Scientist: A lone glutamate sits just past an exposed strand in this site on isochorismatase domain-containing protein 1, from Bactrocera latifrons.

The target sequence is: MAHRLRFLNPKKTLFLLCDIQEKFRPVIPLFKGLVTNANKLTKAGKEFEIPLIVSEQFPEKLGKTVPDLDISHAAAIISKTQFSMLVPELENKIKTIYGEKPCDVVLYGLESHPIVALPV

The starting minibinder, 66 residues long, is: QKVPTLVIRIRRSDDDDDDEYEVLYFVYYDDDGKAIFYVEDEDGNVEEIDPESDPTAYLIYQILKQ

Structure prediction before any mutation:
Amino acid sequence: MAHRLRFLNPKKTLFLLCDIQEKFRPVIPLFKGLVTNANKLTKAGKEFEIPLIVSEQFPEKLGKTVPDLDISHAAAIISKTQFSMLVPELENKIKTIYGEKPCDVVLYGLESHPIVALPV
Amino acid sequence: QKVPTLVIRIRRSDDDDDDEYEVLYFVYYDDDGKAIFYVEDEDGNVEEIDPESDPTAYLIYQILKQ
């Protein structure tokens, strides 16, 4: 089975930090480790000048992105209520940054799955 | 069963091909704190990998060691 191994080019890469919000803290296993690792990726992206977009699922109910993550350099914080990351606002922001050029999108975090759909 | 500490999805749009390609990396930590990497391909096959064998996994590995 062939798979494609690619070098990440910071000039053609976008980081998308997904849904690491306060209300998920008590229900996500290993949440502290997740936040620690996500912050390391987020800080590295800042140093490499990789654009950051942050997503928040229904922040009015699920809270904001945890303050542990340094998202001060984010180009956008996108609030959504749908499960898919294929929202027009994300597509428009990517086009503002990279135009119609192909880019690698590195998604990390909780991948937009609602906690309510994952019973114990 | 262990739960991954970090899941990273790489998505690429390719102008030469209408398909998007996805690669998933899973990071676990064993009892000694060693990071263990798995990769999942588009067919759903999951393999443990040496992060030095994959440029993206290696970058992630170096970042997480900080």
């Amino acid at each position: 089975m062939a798979h494609r191994l690619r070098f990440l080019n910071p000039k053609k890469t976008l980081f998308l930090l997904c849904d690491i919000q306060e209300k998920f803290r008590p229900v996500i296993p290993l949440f502290k480790g997740l936040v620690t690792n996500a912050n390391k990726l987020t800080k590295a992206g800042k140093e490499f000048e990789i654009p950051l977009i942050v997503s928040e699922q229904f922040p009015e109910k699920l809270g904001k992105t945890v303050p542990d993550l340094d998202i001060s350099h984010a180009a956008a914080i996108i609030s959504k209520t749908q499960f898919s990351m294929l929202v027009p606002e994300l597509e428009n922001k990517i086009k503002t940054i990279y135009g119609e050029k192909p880019c690698d999108v590195v998604l990390y975090g909780l991948e937009s799955h609602p906690i309510v759909a994952l019973p114990v | 069963q262990k739960v991954p500490t970090l899941v990273i999805r790489i998505r690429r749009s390719d102008d030469d091909d209408d398909d998007e390609y996805e690669v998933l990396y899973f990071v676990y930590y064993d009892d000694d704190g060693k990071a263990i990497f798995y990769v999942e391909d588009e067919d759903g096959n999951v393999e443990e990998i040496d992060p030095e064998s994959d440029p993206t996994a290696y970058l992630i590995y170096q970042i997480l060691k900080q």

How do they meet?

Colleague: All structures and binding effects here are computed, and none of these binders has been made or tested. The binder's first strand pairs with target Val105 and Leu107, and binder Arg9 forms a salt bridge with that glutamate, Glu111. The binder's helix rests against target Lys40, Leu41 and Ala44. Each candidate is built on, and compared with, the best design so far, the baseline.

Scientist: What's the binding outcome of changing the binder's leucine 6 to valine and tyrosine 21 to tryptophan?

Colleague: A large predicted reduction. The shorter valine keeps target Asn37 but loses Leu41, while tryptophan gives up tyrosine's contact with target Arg4 and only grazes Arg6. Either loss could matter, and neither replacement is kept.

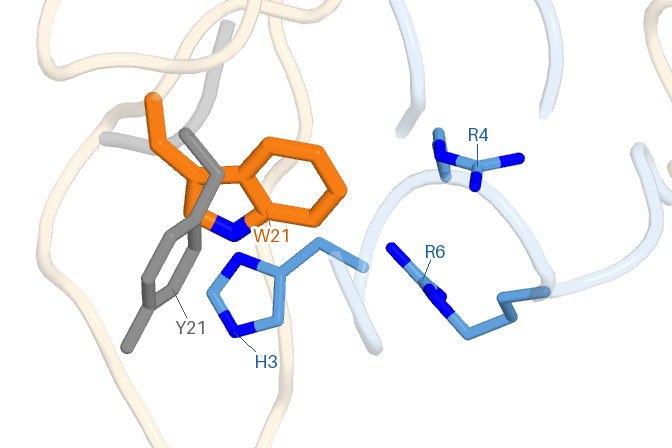
Tyrosine 21 to tryptophan, with the old side chain gray, the new one orange, and target His3, Arg4 and Arg6 blue. In every panel, a dashed line is a polar contact in that particular model; the text follows the consensus of the predictions, so the two can differ.

Scientist: Tell me whether arginine 12 to tryptophan, with aspartate 15 to glutamate, affects binding.

Colleague: It seems to: predicted binding improves. Binder Arg12 has a salt bridge with target Asp104 but sits near the positive Arg6. Tryptophan removes that likely repulsion and lies against target Arg6, Phe7, Leu8 and Asp104. The longer glutamate keeps target Pro102 and reaches Lys12 for a salt bridge. Either replacement may help, and both enter the baseline.

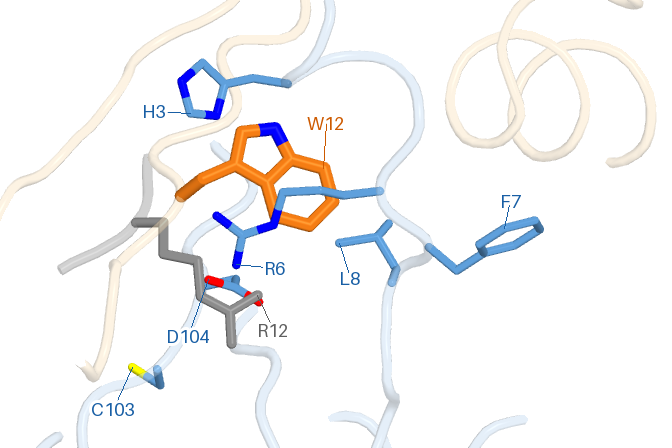
Arginine 12 to tryptophan, beside target Arg6, Phe7, Leu8 and Asp104.

Scientist: Does arginine 9 to glutamine, with arginine 11 to tyrosine, tend to improve or spoil binding?

Colleague: It tends to spoil it in the predictions, so the baseline stays. Both positions keep their backbone hydrogen bonds, but neutral glutamine loses the salt bridge to target Glu111. Binder Glu15 also loses its bridge to target Lys12, so poorer charge pairing is a plausible cause.

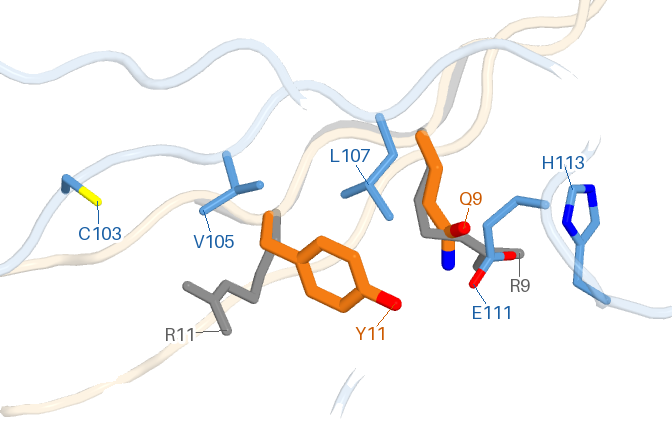
Arginine 9 to glutamine and arginine 11 to tyrosine, with target Val105, Leu107 and Glu111.

Scientist: Claim: a candidate with leucine 6 to methionine and tryptophan 12 to methionine binds about as well as the baseline. True or false?

Colleague: True, as modelled. Binder Met6 keeps target Leu41 and adds Leu34, Asn37, Ala38 and Tyr108, while binder Met12 loses the ring's contacts with target Phe7 and Leu8. Gain and loss may cancel, and the baseline is unchanged.

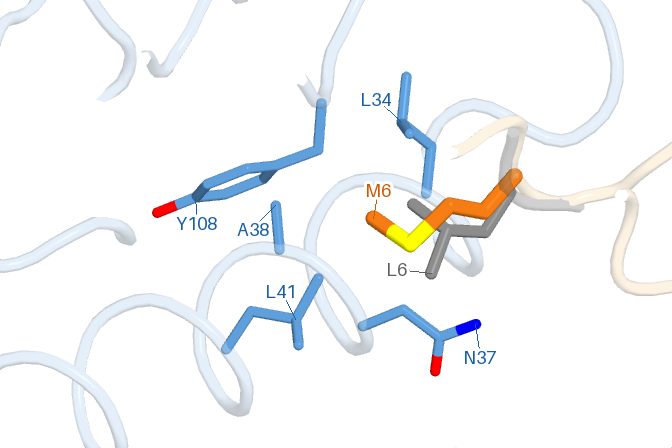
Leucine 6 to methionine, among target Leu34, Asn37, Ala38, Leu41 and Tyr108.

Scientist: What comes of valine 7 to proline with arginine 11 to isoleucine?

Colleague: A large drop in predicted binding, so the pair is discarded. Isoleucine keeps the backbone bond to target Val105 and moves its packing from there to Leu107. Proline, like valine, hardly meets the target, but it lacks an amide hydrogen and may distort the strand. Its neighbour, binder Leu6, loses target Leu41.

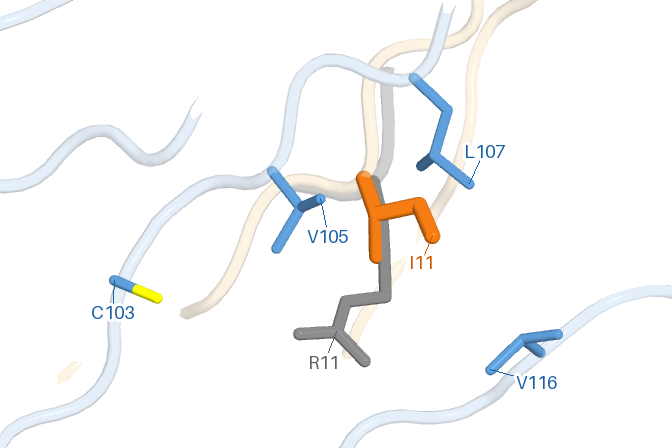
Arginine 11 to isoleucine, near target Val105, Leu107 and Val116.

Scientist: Tell me whether arginine 11 to phenylalanine and tyrosine 25 to histidine affect binding.

Colleague: They seem to: computed binding weakens greatly, and the baseline stands. Phenylalanine keeps target Val105 and adds Leu107, and position 25 has no lasting target contact either way. Elsewhere, the salt bridge to target Lys12 and binder Tyr29's hydrogen bond to target Asn37 disappear. Contacts at the replaced positions don't explain such a drop.

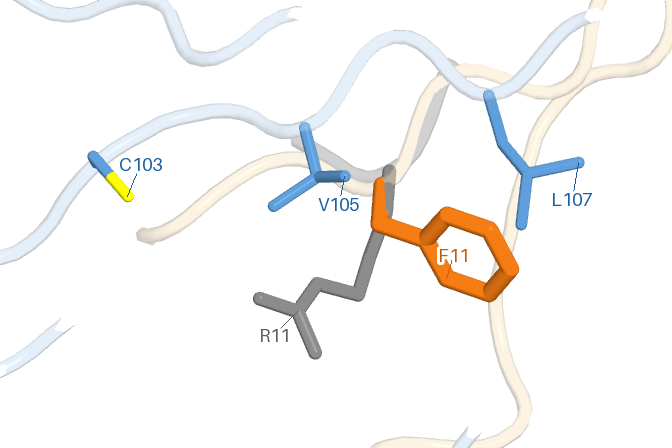
Arginine 11 to phenylalanine, near target Cys103, Val105 and Leu107.

Scientist: Does arginine 11 to glutamine, with glutamate 47 to tryptophan, improve or spoil binding?

Colleague: It seems to do neither in the predictions. Glutamine keeps the backbone bond and shifts its packing from target Val105 to Leu107. Tryptophan reaches target His3, where glutamate has no stable contact. The extra contact brings no clear net benefit, so neither is adopted.

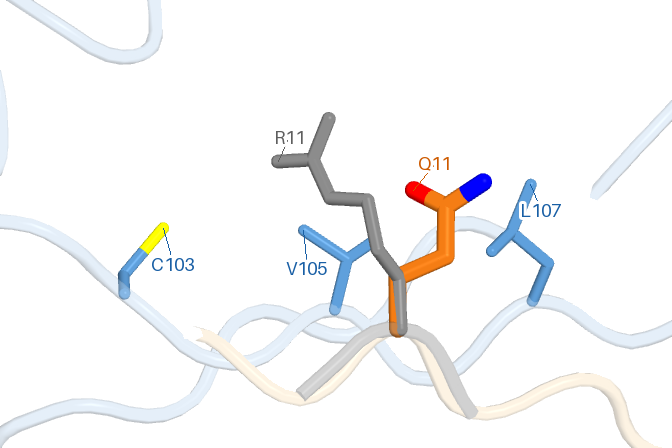
Arginine 11 to glutamine, near target Cys103, Val105 and Leu107.

Scientist: Claim: tyrosine 21 to asparagine with proline 55 to methionine leaves binding about equal. True or false?

Colleague: False; it's predicted to bind worse and is set aside. Asparagine loses the tyrosine's contact, which in this baseline is with target His3. Methionine keeps target Phe7 but loses Leu5. The binder also shifts, and its Trp12 leaves target Phe7 and Leu8, suggesting a looser hold on the target's N-terminal segment.

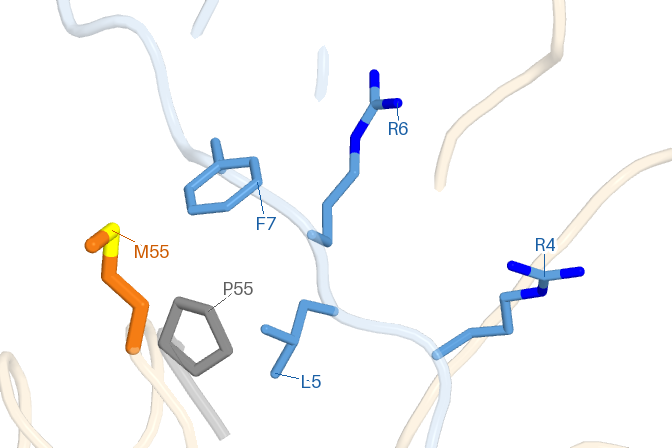
Proline 55 to methionine, beside target Arg4, Leu5, Arg6 and Phe7.

Scientist: What's the outcome of valine 23 to phenylalanine and isoleucine 63 to valine?

Colleague: A reduction in expected binding, so neither is kept. Phenylalanine gains contacts with target His3 and Arg4, and position 63 still meets target Lys40, Leu41 and Ala44. The smaller valine may fill that patch less well, and the bridge to target Lys12 goes, but the cause is uncertain.

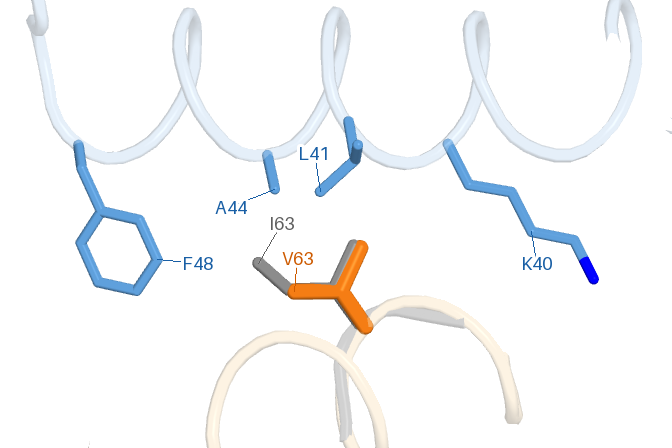
Isoleucine 63 to valine, facing target Lys40, Leu41, Ala44 and Phe48.

Scientist: Tell me whether tyrosine 21 to lysine with leucine 59 to valine makes a difference.

Colleague: It seems to: modelled binding weakens, and the baseline holds. Lysine loses target His3, and valine loses leucine's faint contact with target Leu8 and Phe48. Binder Trp12 again comes off target Phe7 and Leu8, so some of the cost may be indirect.

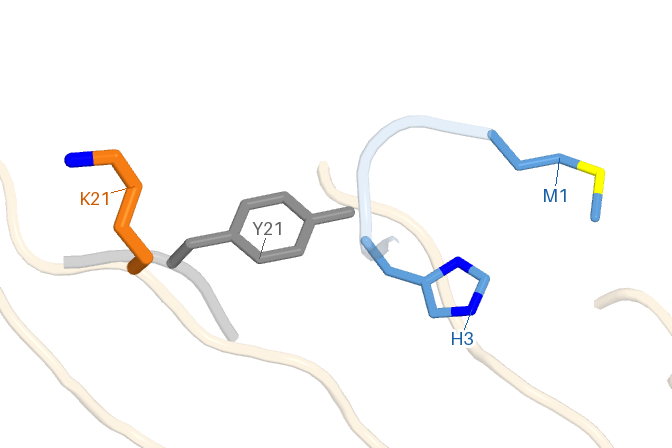
Tyrosine 21 to lysine, with target Met1 and His3.

Scientist: Do leucine 6 to tyrosine and tyrosine 28 to lysine tend to improve or spoil binding?

Colleague: They're predicted to spoil it badly, and both are dropped. Binder Tyr6 trades target Leu41 for Leu34 and Asn37, hydrogen bonding to the backbone of Leu34. Position 28 newly reaches target Val120. The binder shifts, perhaps because a rigid, polar-tipped ring fits poorly where leucine sits against the target helix.

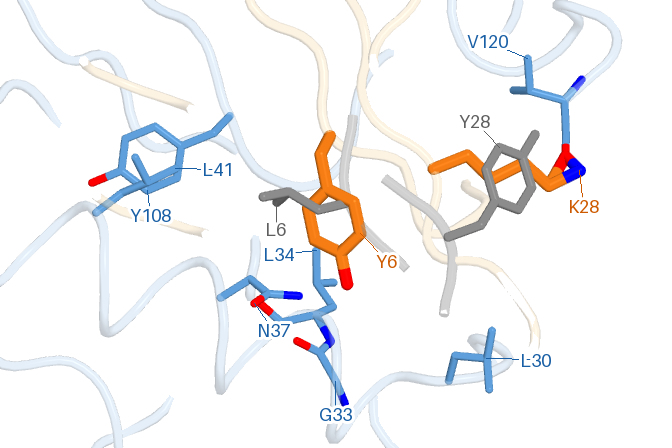
Leucine 6 to tyrosine and tyrosine 28 to lysine, with target Leu34, Asn37, Leu41 and Val120.

Scientist: Claim: a candidate with proline 4 to methionine and leucine 59 to phenylalanine matches the baseline. True or false?

Colleague: False; its computed binding is far worse, so the baseline remains. Both positions go from glancing contact to packing, methionine against target Leu118 and phenylalanine against target Pro10, Phe48 and Ile50. Yet binder Arg11, Trp12 and Glu15 lose packing with target Val105, Phe7 and Pro102, respectively. The added bulk may unsettle the existing fit.

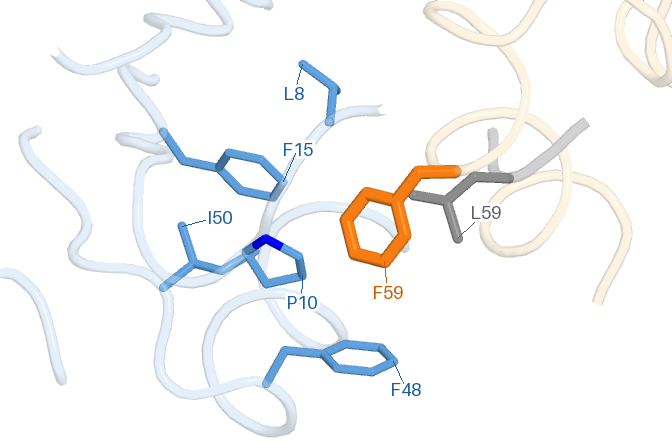
Leucine 59 to phenylalanine, among target Leu8, Pro10, Phe48 and Ile50.

Scientist: What's the binding outcome of tyrosine 28 to tryptophan with glutamate 47 to tryptophan?

Colleague: A predicted reduction, and neither carries forward. Neither original residue has a stable target contact, whereas binder Trp28 meets target Leu118 and Val120, and binder Trp47 meets target Met1 and His3. These added contacts don't explain the decline.

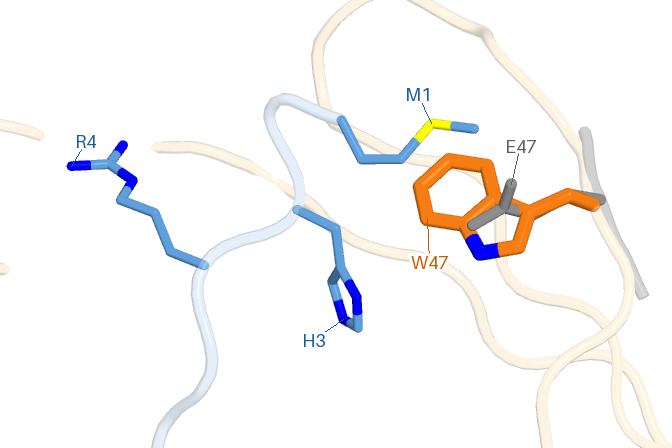
Glutamate 47 to tryptophan, beside target Met1, His3 and Arg4.

Scientist: Tell me whether valine 7 to glutamate and isoleucine 8 to leucine affect binding.

Colleague: They seem to: predicted binding weakens, so the baseline stays. Position 7 still only brushes the target, while leucine sits closer than isoleucine to target Leu41 and Val106. Elsewhere, packing against target Gly33 and the bridge to Lys12 are lost. Both replacements remove beta-branched side chains, which suit strands, so the pairing strand may be less stable.

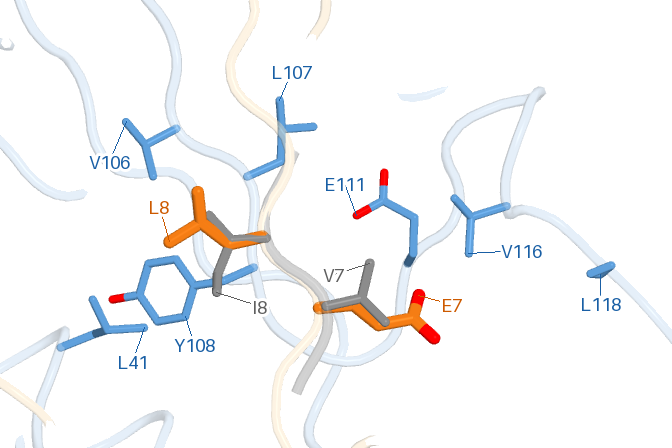
Valine 7 to glutamate and isoleucine 8 to leucine, with target Leu41, Val106, Leu107 and Tyr108.

Scientist: Does arginine 11 to isoleucine, with glutamate 47 to tyrosine, tend to improve or spoil binding?

Colleague: It tends to improve it, as modelled, and both join the baseline. Isoleucine keeps the backbone bond to target Val105 and moves its packing onto the nonpolar Leu107. Unlike glutamate, tyrosine lies against target Met1 and His3, and it hydrogen bonds to the histidine's backbone and side chain. Tryptophan makes neither bond there, so the hydroxyl may matter, though neither replacement is isolated. The result also points to proline as the likelier problem in the earlier candidate containing Ile11.

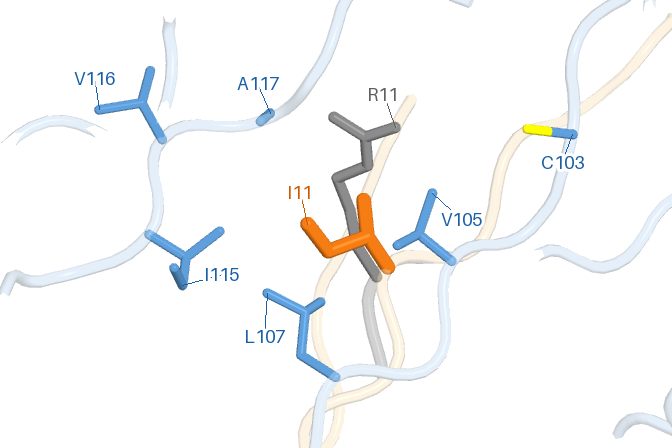
Arginine 11 to isoleucine, with target Val105, Leu107, Ile115 and Val116.

Scientist: Claim: arginine 9 to isoleucine with tryptophan 12 to tyrosine binds about as well as this baseline. True or false?

Colleague: False; it's expected to bind worse and isn't kept. Isoleucine retains the backbone bond and packing with target Leu107 but loses the Glu111 salt bridge. The smaller tyrosine keeps target Arg6 while losing Phe7, Leu8 and Asp104. Either loss could be responsible.

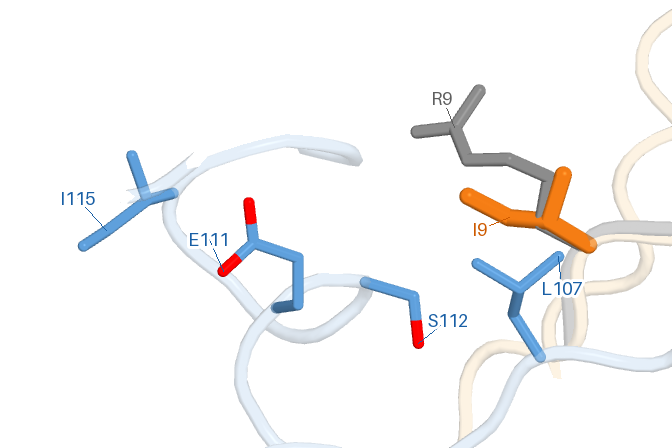
Arginine 9 to isoleucine, near target Leu107, Glu111, Ser112 and Ile115.

Scientist: Which design comes out best overall?

Colleague: The one combining arginine 11 to isoleucine, arginine 12 to tryptophan, aspartate 15 to glutamate and glutamate 47 to tyrosine. It's predicted to bind far better than the start, with a confidently modelled interface.

Its sequence is: QKVPTLVIRIIWSDEDDDDEYEVLYFVYYDDDGKAIFYVEDEDGNVYEIDPESDPTAYLIYQILKQ

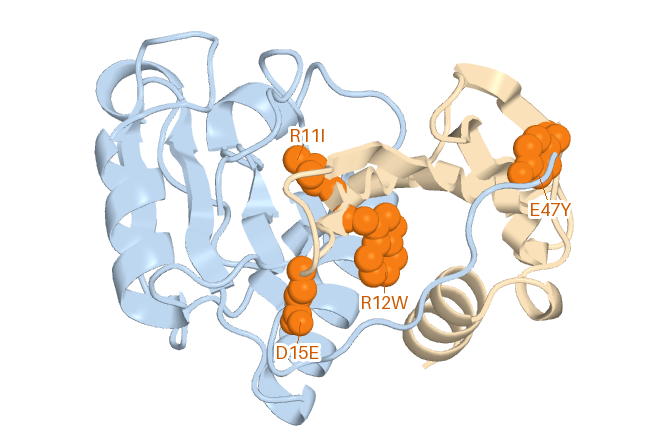
The final complex, with the target pale blue, the binder pale orange, and side chains that differ from the start as orange spheres.

Scientist: What does this target want from a binder?

Colleague: The predictions favor a binder strand paired through positions 9 and 11 with target Leu107 and Val105. Along it, they favor arginine at 9 for target Glu111, isoleucine at 11 for target Leu107, and tryptophan at 12, whose broad ring spans target Arg6, Phe7, Leu8 and Asp104. Binder Glu15 rests on target Pro102, but its bridge to Lys12 is absent from the final model, so that bond looks dispensable.

Against the target helix around Leu41, they favor aliphatic side chains such as binder Leu6, Ile8 and Ile63. Along the target's N-terminal segment, they favor binder Pro55 and rings that also hydrogen bond, binder Tyr21 and Tyr47.

Because replacements come in pairs, the cautions are inferences. The predictions lean against proline or glutamate at binder position 7, losing the charge at 9, valine or tyrosine at 6, and replacing Tyr21, Tyr28 or Leu59. They favor new contacts that preserve the existing fit, since several candidates that touch additional target residues still fare worse.